Engineer: A loop proline, flanked by small hydrophobic residues, marks this site on a bacterial histidine triad nucleotide-binding protein.

The target sequence is: MKKIYSIFVLILLTITNSWCQSPEYQKKKEDKIEKGSVFTKIINRELDATIVYEDEDIIAFVPNRLQAPVHLLIVPKKEIHTINDVSEEDTLLLGKLFLVAKRLAKEQGISETGYRLSMNINEDAGQSVFHLHMHLLGGEKLGPMVTQKE

The starting minibinder, 67 residues long, is: NKEYRYYINAIRALELQIEYVEERLQELKDKGEEGSKPFKRKEKLLKYFKDQLKEYKKKLKEAEKKS

Predicted starting complex, target first:
């Protein structure tokens, strides 16, 4: 009743410890990936959104809840779940996200006053949509880069 | 067409942003911070958004005449 328990406990502990994400978050992530991206539904016009930019590779739209006077999501049409899932072949696509952000910041009148570009990756950053997206935030003095709100 | 749809979406985005900023301005008024630096900055941004809204509504009407 001794060696078998140790082996199963070690396997379970090493699995959960290796990834450093809560089991509940990991299950939500896997379920959302399996169901497919809500942003892909917007791209395919299966779900309505206020689209403010679109080309062959990139779409940008207003999120459901604004966190700043200017808040836009800039999204590659390619369904990449997180930045951890990109490859060298995505180099030009990733660069275009920043060029679209520059354009949109100018159109929104915040180029000179300033803005924040951010991506949230996995649990500690609060990622809840597993389709790569860049937040464009501005139009006010933004809070500290890191705010520990639990 | 694409141009017409773009102006409709730009107008809608500006309307959402204006509503958000107006709500934030009201919150600052309720805190007694009318005239503060954050308040004045939001007023300038609100004017910019309203001016953009007027311009896009004009462009939308022009696009309607061409279609």
């Amino acid at each position: 009743m001794k060696k078998i328990y140790s082996i199963f406990v070690l396997i379970l502990l090493t699995i959960t410890n290796s990834w450093c994400q809560s089991p509940e978050y990991q299950k939500k992530k896997e379920d959302k990936i399996e169901k497919g991206s809500v942003f892909t539904k917007i791209i395919n016009r299966e779900l309505d959104a206020t689209i403010v930019y679109e080309d062959e590779d990139i779409i940008a739209f207003v999120p459901n809840r604004l966190q700043a006077p200017v808040h836009l999501l800039i999204v590659p049409k390619k369904e990449i779940h997180t930045i951890n899932d990109v490859s060298e072949e995505d180099t030009l696509l990733l660069g275009k996200l920043f060029l679209v952000a520059k354009r949109l910041a100018k159109e929104q009148g915040i180029s000179e006053t300033g803005y924040r570009l951010s991506m949230n990756i996995n649990e500690d950053a609060g990622q809840s949509v597993f389709h790569l997206h860049m937040h464009l935030l501005g139009g006010e003095k933004l809070g500290p880069m890191v705010t520990q709100k639990e | 067409n694409k141009e017409y749809r773009y102006y409709i979406n730009a107008i809608r985005a500006l309307e959402l942003q204006i509503e958000y900023v107006e709500e934030r301005l009201q919150e600052l008024k309720d805190k007694g911070e009318e005239g503060s630096k954050p308040f004045k900055r939001k007023e300038k941004l609100l004017k910019y958004f309203k001016d953009q809204l007027k311009e896009y509504k004009k462009k939308l009407k022009e696009a309607e005449k061409k279609s």

How do they meet?

Analyst: The binder's two helices gather around that proline, the target's Pro69, with Tyr20 and Val21 from helix 1 and Leu45 and Phe49 from helix 2. All structures and changes in binding here are computed, not measured.

Engineer: Rate leucine in place of the binder's Arg41 as positive, negative, or null for affinity.

Analyst: Negative, most likely. Arg41, on helix 2, rests against the target's Glu140, and with leucine no reliable binding arrangement emerges. Losing a positive charge near that acid may be the cause.

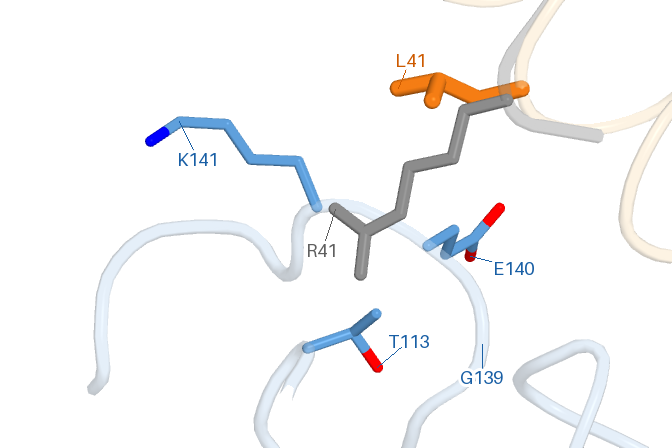
Leucine (orange) in place of Arg41 (gray), with target residues including Glu140 and Lys141 in blue. Each close-up shows one of several predicted models, with close polar atoms joined by dashes; the text counts only contacts that most of the models share.

Engineer: Is asparagine in place of Arg41 expected to increase affinity?

Analyst: No; a decrease is expected. The binder's placement again becomes uncertain, suggesting that polarity alone cannot replace arginine's length or charge. Arg41 stays.

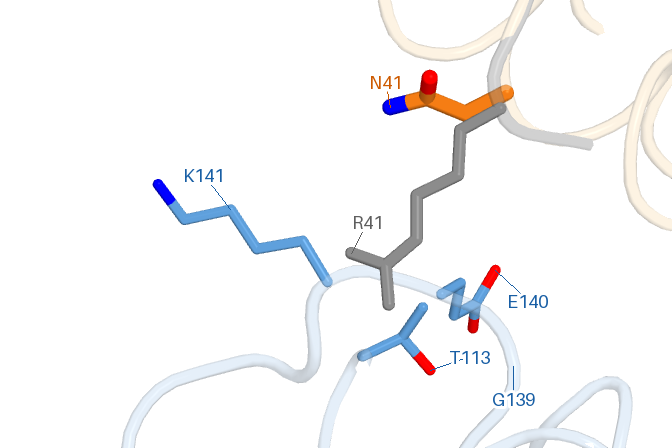
Asparagine in place of Arg41, near the target's Thr113, Gly139, Glu140 and Lys141.

Engineer: Is the design with tyrosine in place of Ala13 a poorer binder?

Analyst: No, it is predicted to be a better one. On helix 1, alanine only grazes the target's Thr50, Val52 and Val62. Tyrosine lies against the target's Val62 and Leu72 and hydrogen-bonds to its His71 backbone, apparently filling hydrophobic space while anchoring the ring's polar tip. This becomes the working design.

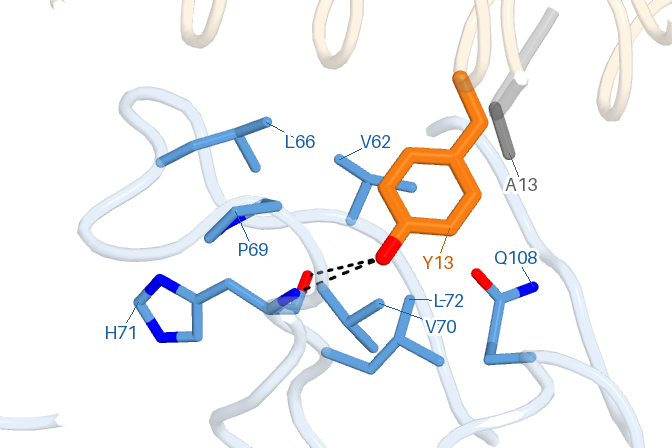
Tyrosine in place of Ala13, with target residues including Val62, His71 and Leu72.

Engineer: With lysine in place of Arg12, how well does it bind?

Analyst: Probably about as well as before. Arg12, on helix 1, forms a salt bridge with the target's Asp48 and leans on its Thr50, whereas lysine merely brushes Thr50. The bridge seems dispensable, but lysine is not adopted.

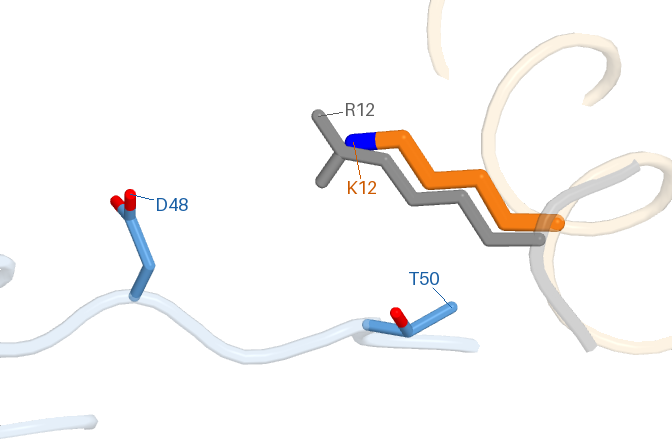
Lysine in place of Arg12, beside the target's Asp48 and Thr50.

Engineer: Does arginine in place of Tyr20 weaken binding?

Analyst: Yes, the predicted loss is large. Tyrosine covers the target's Leu66 to Pro69 loop and hydrogen-bonds to its Gln67 backbone and Glu140. Arginine holds only the target's Leu66, by packing and a backbone hydrogen bond, and approaches its Arg65. The binder's Phe49 also loses the target's Pro69. Lost coverage and charge repulsion plausibly both hurt, and tyrosine stays.

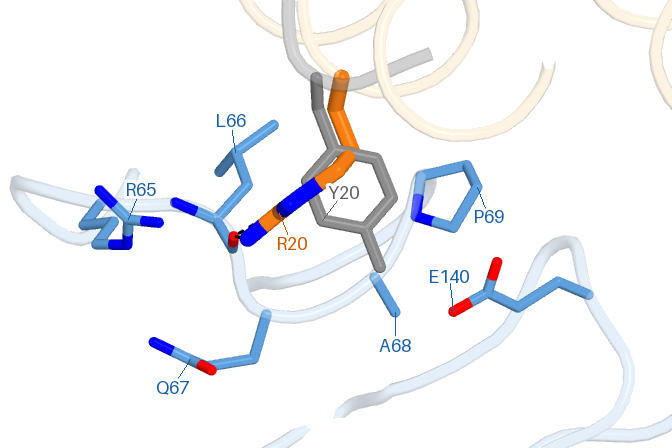
Arginine in place of Tyr20, with the target's Arg65 through Pro69 and Glu140.

Engineer: Rate lysine in place of Ala10, together with phenylalanine in place of Tyr20.

Analyst: Positive, most likely. Alanine has no lasting contact, while lysine reaches from helix 1 to form a salt bridge with the target's Glu107. Phenylalanine gives up tyrosine's hydrogen bonds but still covers the loop, and the binder's Arg24 now pairs with the target's Glu140. Both substitutions carry forward, though neither can be credited alone.

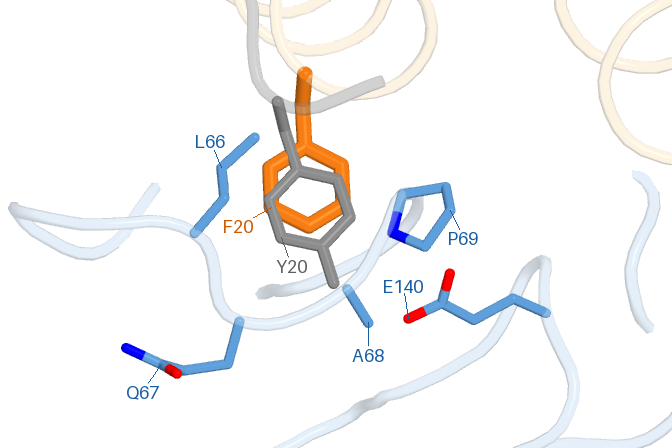
Phenylalanine in place of Tyr20, with the target's Leu66 through Pro69 and Glu140.

Engineer: Is methionine in place of Tyr48 expected to increase affinity?

Analyst: No; no change is expected. Tyr48, on helix 2, hydrogen-bonds to the target's Glu107 backbone and rests on its Gln108, which methionine only skims. Those contacts appear to add little. The working design keeps tyrosine.

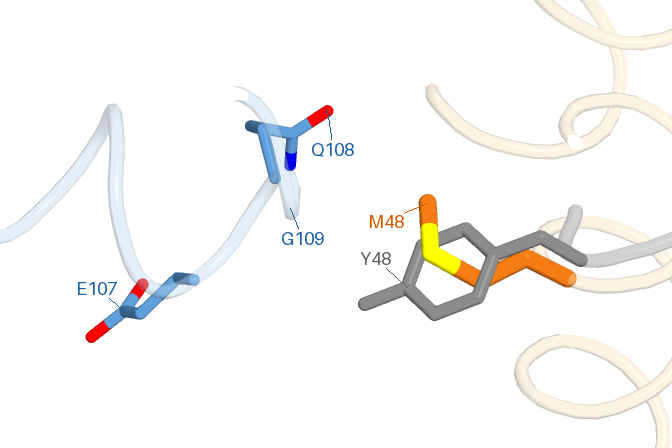
Methionine in place of Tyr48, near the target's Glu107, Gln108 and Gly109.

Engineer: Does threonine in place of Arg12 make a poorer binder than the working design?

Analyst: No, a better one is predicted. The salt bridge to the target's Asp48 gives way to packing against its Thr50. Since lysine brings no gain here, a compact side chain may suit this spot better than a long, flexible one. Thr12 is kept.

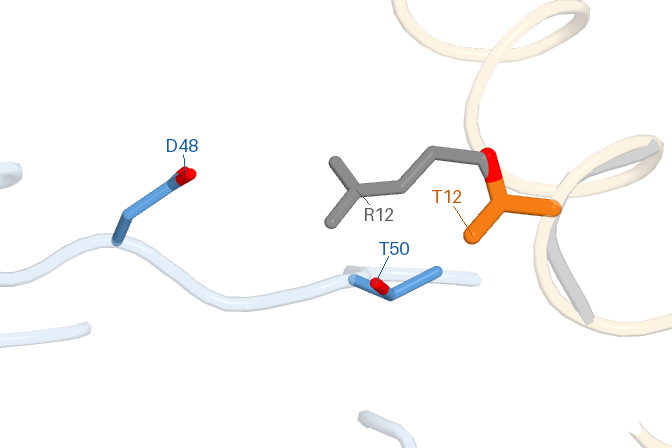
Threonine in place of Arg12, beside the target's Asp48 and Thr50.

Engineer: With alanine in place of Leu60, how well does it bind?

Analyst: Probably about as well as before. Neither side chain engages the target from this helix 2 position. The binder's Lys10 gains a hydrogen bond to the target's Val52 backbone without evident benefit, and the working design is unchanged.

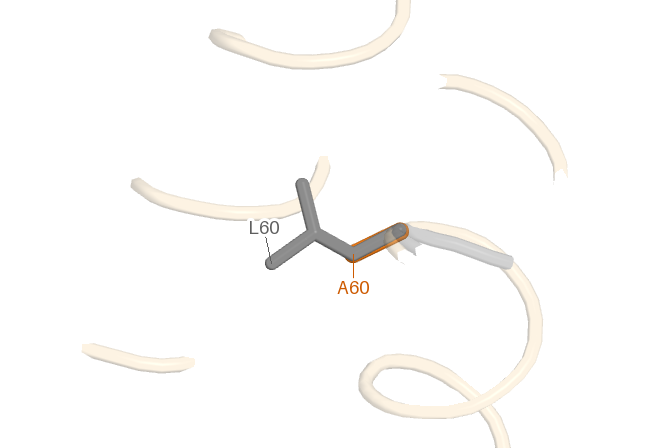
Alanine in place of Leu60, with no target residue close enough to show.

Engineer: Do alanine in place of Lys31 and leucine in place of Lys42 weaken binding?

Analyst: No, predicted binding looks unaffected. Position 31, on helix 1, has no steady contact either way. On helix 2, leucine trades Lys42's salt bridge with the target's Glu140 for glancing contacts, perhaps tolerably because the binder's Arg24 remains. Neither substitution is kept.

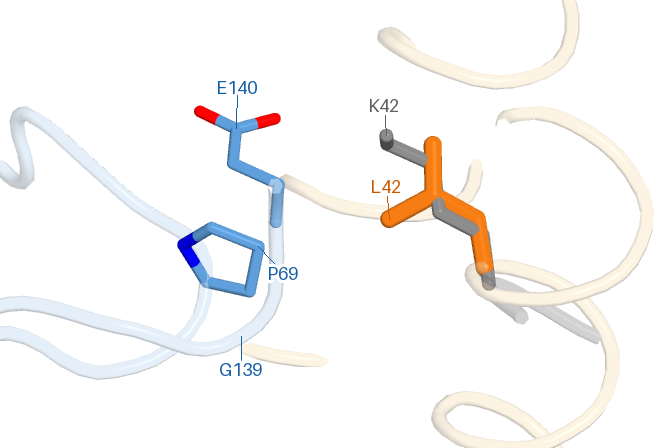
Leucine in place of Lys42, near the target's Pro69, Gly139 and Glu140.

Engineer: Rate serine in place of Asn9, glutamate in place of Arg24 and serine in place of Lys42, taken together.

Analyst: Strongly negative, most likely. Asn9, on helix 1, hydrogen-bonds to the target's Ile51 backbone, while Arg24 and Lys42 pair with its Glu140. The altered binder cannot be placed with confidence. Removing those positive charges and adding an acid could repel Glu140, though the loss of Asn9 may also matter. The design is dropped.

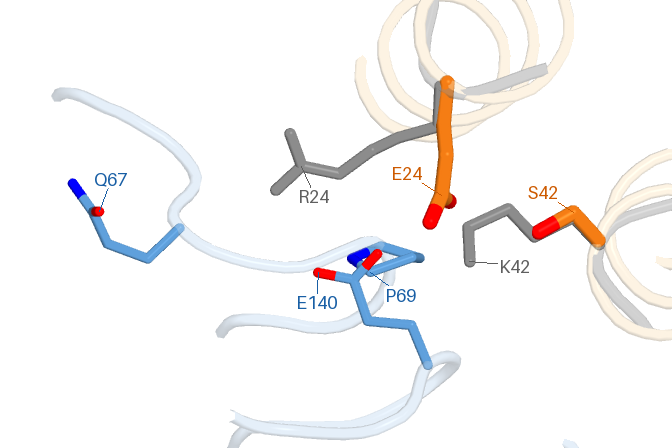
Glutamate in place of Arg24 and serine in place of Lys42, overlaid on the earlier design's pose beside the target's Gln67, Pro69 and Glu140.

Engineer: Are leucine in place of Phe20 and tryptophan in place of Phe49 expected to increase affinity?

Analyst: No; a decrease is expected. Leucine retains the target's Leu66 and Pro69 but loses Gln67 and Ala68. Tryptophan turns light contacts into packing on the target's Pro69 and Val70 and a hydrogen bond to its Gln108 backbone, yet the binder's Leu45 slips off the proline. Thinner loop coverage or crowding could be responsible. Both phenylalanines stay.

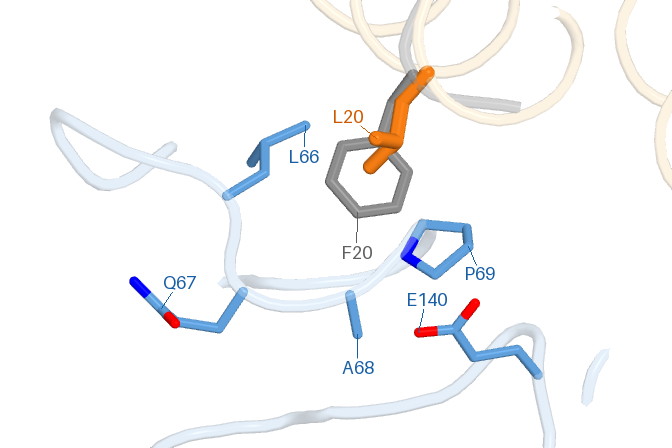
Leucine in place of Phe20, with the target's Leu66 through Pro69 and Glu140.

Engineer: In the present working design, does leucine in place of Arg41 give a poorer binder?

Analyst: Yes, a far poorer one is predicted. Here arginine only brushes the target's Thr113, Glu140 and Lys141, and leucine makes no lasting contact. Such light contacts do not explain so large a loss. Arg41 remains.

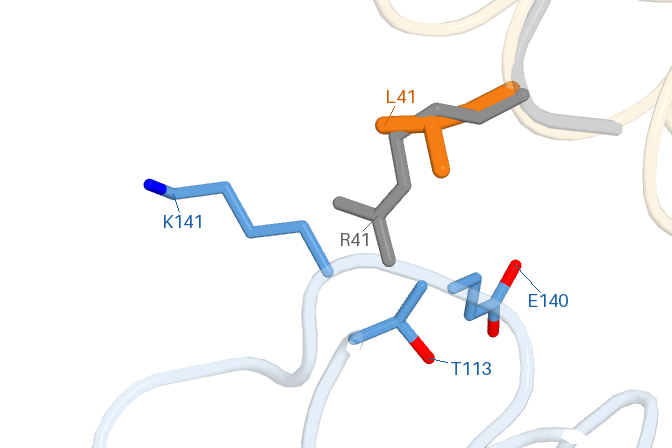
Leucine in place of Arg41, near the target's Thr113, Glu140 and Lys141.

Engineer: With leucine in place of Gln17, how well does it bind?

Analyst: Probably much less well than before. From helix 1, glutamine hydrogen-bonds to the target's Pro69 backbone and Gln108. Leucine can form neither bond, which may be why no dependable complex emerges. It is set aside.

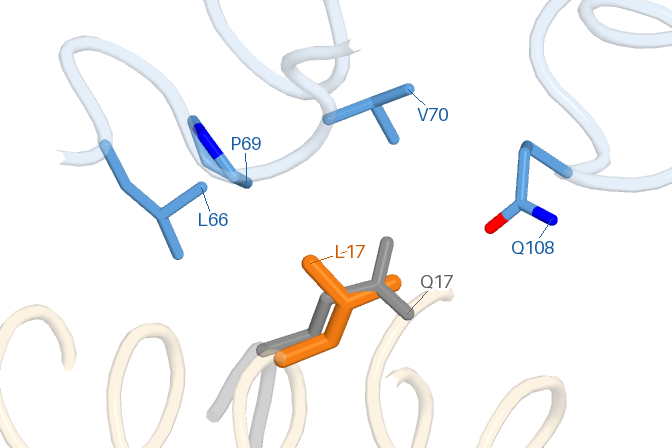
Leucine in place of Gln17, among the target's Leu66, Pro69, Val70 and Gln108.

Engineer: Do arginine in place of Lys10, glutamate in place of Arg41 and tryptophan in place of Phe49 weaken binding?

Analyst: Yes, sharply, according to the prediction. Arginine preserves lysine's contacts with the target's Val52 and Glu107, while glutamate finds no steady partner. Tryptophan settles as before, and again the binder's Leu45 and Lys42 lose packing on the target's Pro69 and Glu140, respectively. Blaming position 41 would fit its other substitutions, but tryptophan may contribute. None is kept.

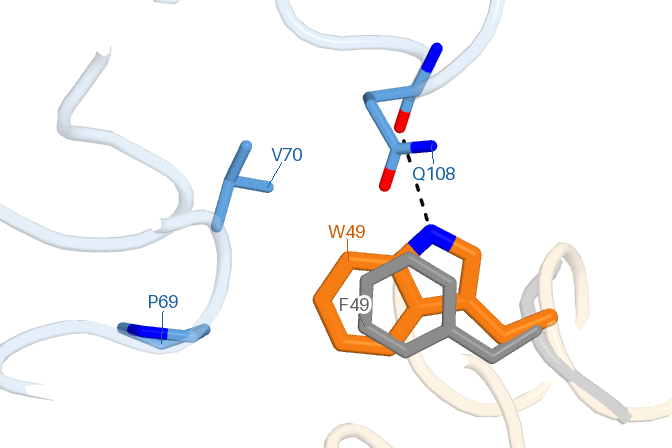
Tryptophan in place of Phe49, beside the target's Pro69, Val70 and Gln108.

Engineer: Rate methionine in place of Gln17 for affinity.

Analyst: Strongly negative, most likely. Methionine touches the target's Gln108 but lacks glutamine's hydrogen bonds, and the binder's Phe20 loses the target's Gln67. Together with the leucine result, this suggests that hydrophobic bulk cannot replace the amide. Gln17 stays.

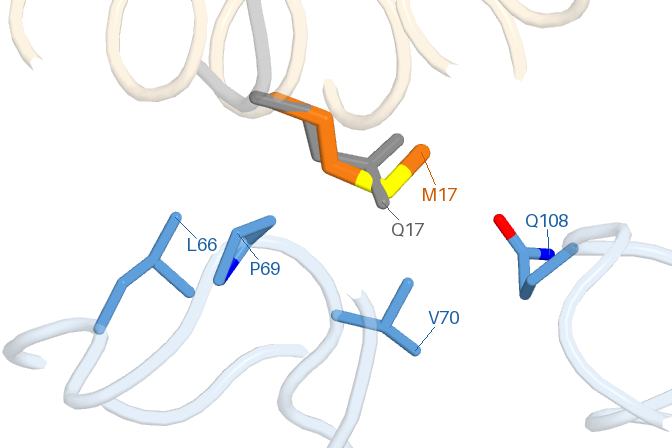
Methionine in place of Gln17, among the target's Leu66, Pro69, Val70 and Gln108.

Engineer: Are leucine in place of Tyr6, glutamate in place of Lys37 and alanine in place of Leu60 expected to increase affinity?

Analyst: Yes, an increase is expected. On helix 1, leucine nestles against the target's hydrophobic Val52, which tyrosine hardly reaches. Positions 37 and 60, on helix 2, have no steady contact before or after. The new packing is a plausible cause, and Ala60 alone looks neutral, but a charge effect from Glu37 cannot be excluded. All three carry forward.

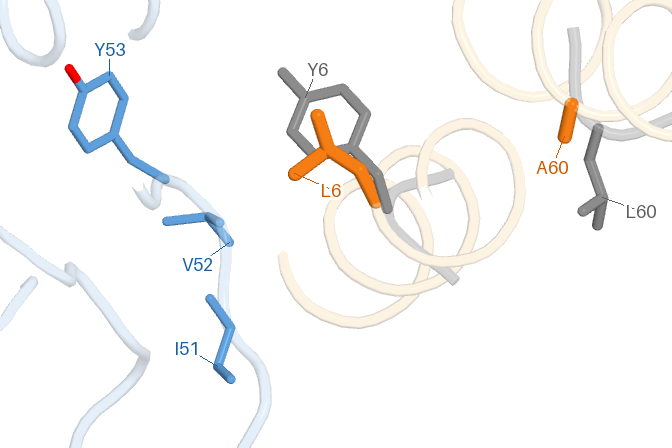
Leucine in place of Tyr6 and alanine in place of Leu60, with the target's Ile51, Val52 and Tyr53.

Engineer: Is the design with serine in place of Leu14 a poorer binder?

Analyst: No, it is predicted to be equivalent. Neither residue holds the target from this helix 1 position. Elsewhere, the binder's Gln52 gains a hydrogen bond to the target's Glu107 backbone, while its own Lys42 loses packing on the target's Glu140. Leu14 stays.

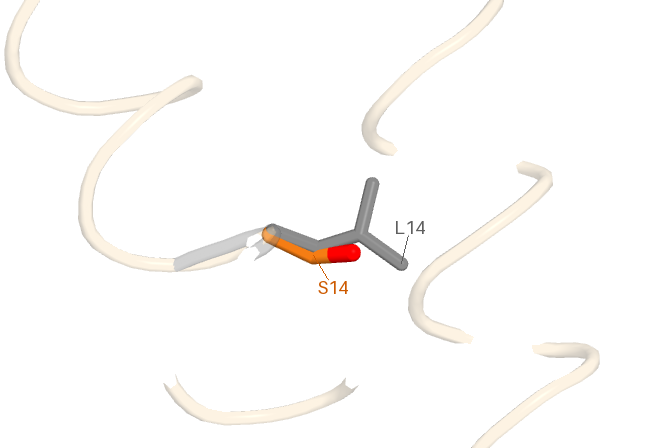
Serine in place of Leu14, with no target residue close enough to show.

Engineer: With lysine in place of Leu6, threonine in place of Lys10 and isoleucine in place of Tyr13, how well does it bind?

Analyst: Probably far less well than before. The outgoing residues all touch the target's Val52, and supply the salt bridge to its Glu107 and the hydrogen bond to its His71 backbone. Without them the binder has no convincing placement, presumably because that patch is disrupted, though their shares cannot be separated. The design is discarded.

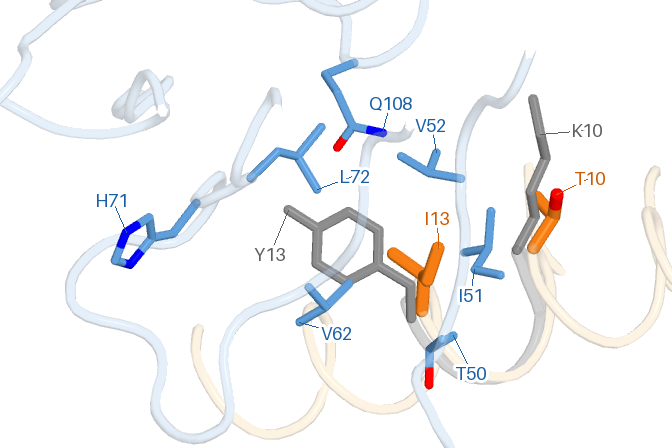
Isoleucine in place of Tyr13 and threonine in place of Lys10, with target residues including Val52, Val62, His71 and Leu72.

Engineer: Which design is best overall?

Analyst: The one carrying Leu6, Lys10, Thr12, Tyr13, Phe20, Glu37 and Ala60. It is predicted to bind far better than the start, with a confidently modelled interface.

Its sequence is: NKEYRLYINKITYLELQIEFVEERLQELKDKGEEGSEPFKRKEKLLKYFKDQLKEYKKKAKEAEKKS

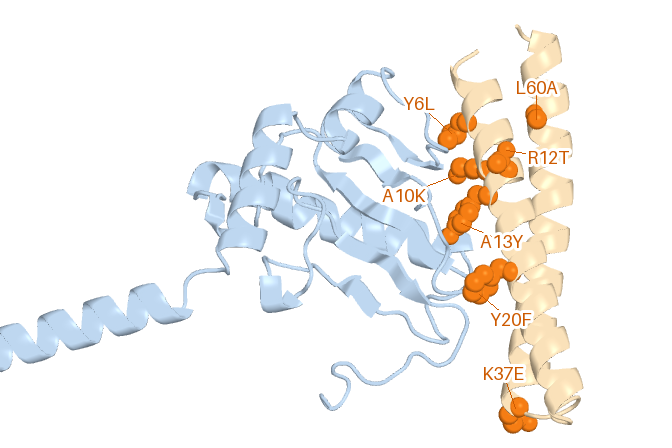
The final complex, with the target pale blue, the binder pale orange and side chains that differ from the start as orange spheres.

Engineer: What does this target want from a binder?

Analyst: The predictions favor an interface carried mainly by helix 1. Tyrosine at 13 reaches the target's Val62, Leu72 and His71 backbone, glutamine at 17 hydrogen-bonds to its Pro69 backbone and Gln108, and an aromatic ring at 20 covers its Leu66 to Pro69 loop. Compact threonine at 12 suits the target's Thr50. Leucine at 6 against its Val52 and lysine at 10 beside its Glu107 are favored too, though only as parts of combined substitutions.

They also favor positive charge around the target's Glu140, especially the binder's Arg41, while Lys42 appears replaceable with Arg24 present. They argue against hydrophobic replacements at 17, arginine at 20 and giving up Arg41, and, less certainly, against an acid at 24 or tryptophan at 49.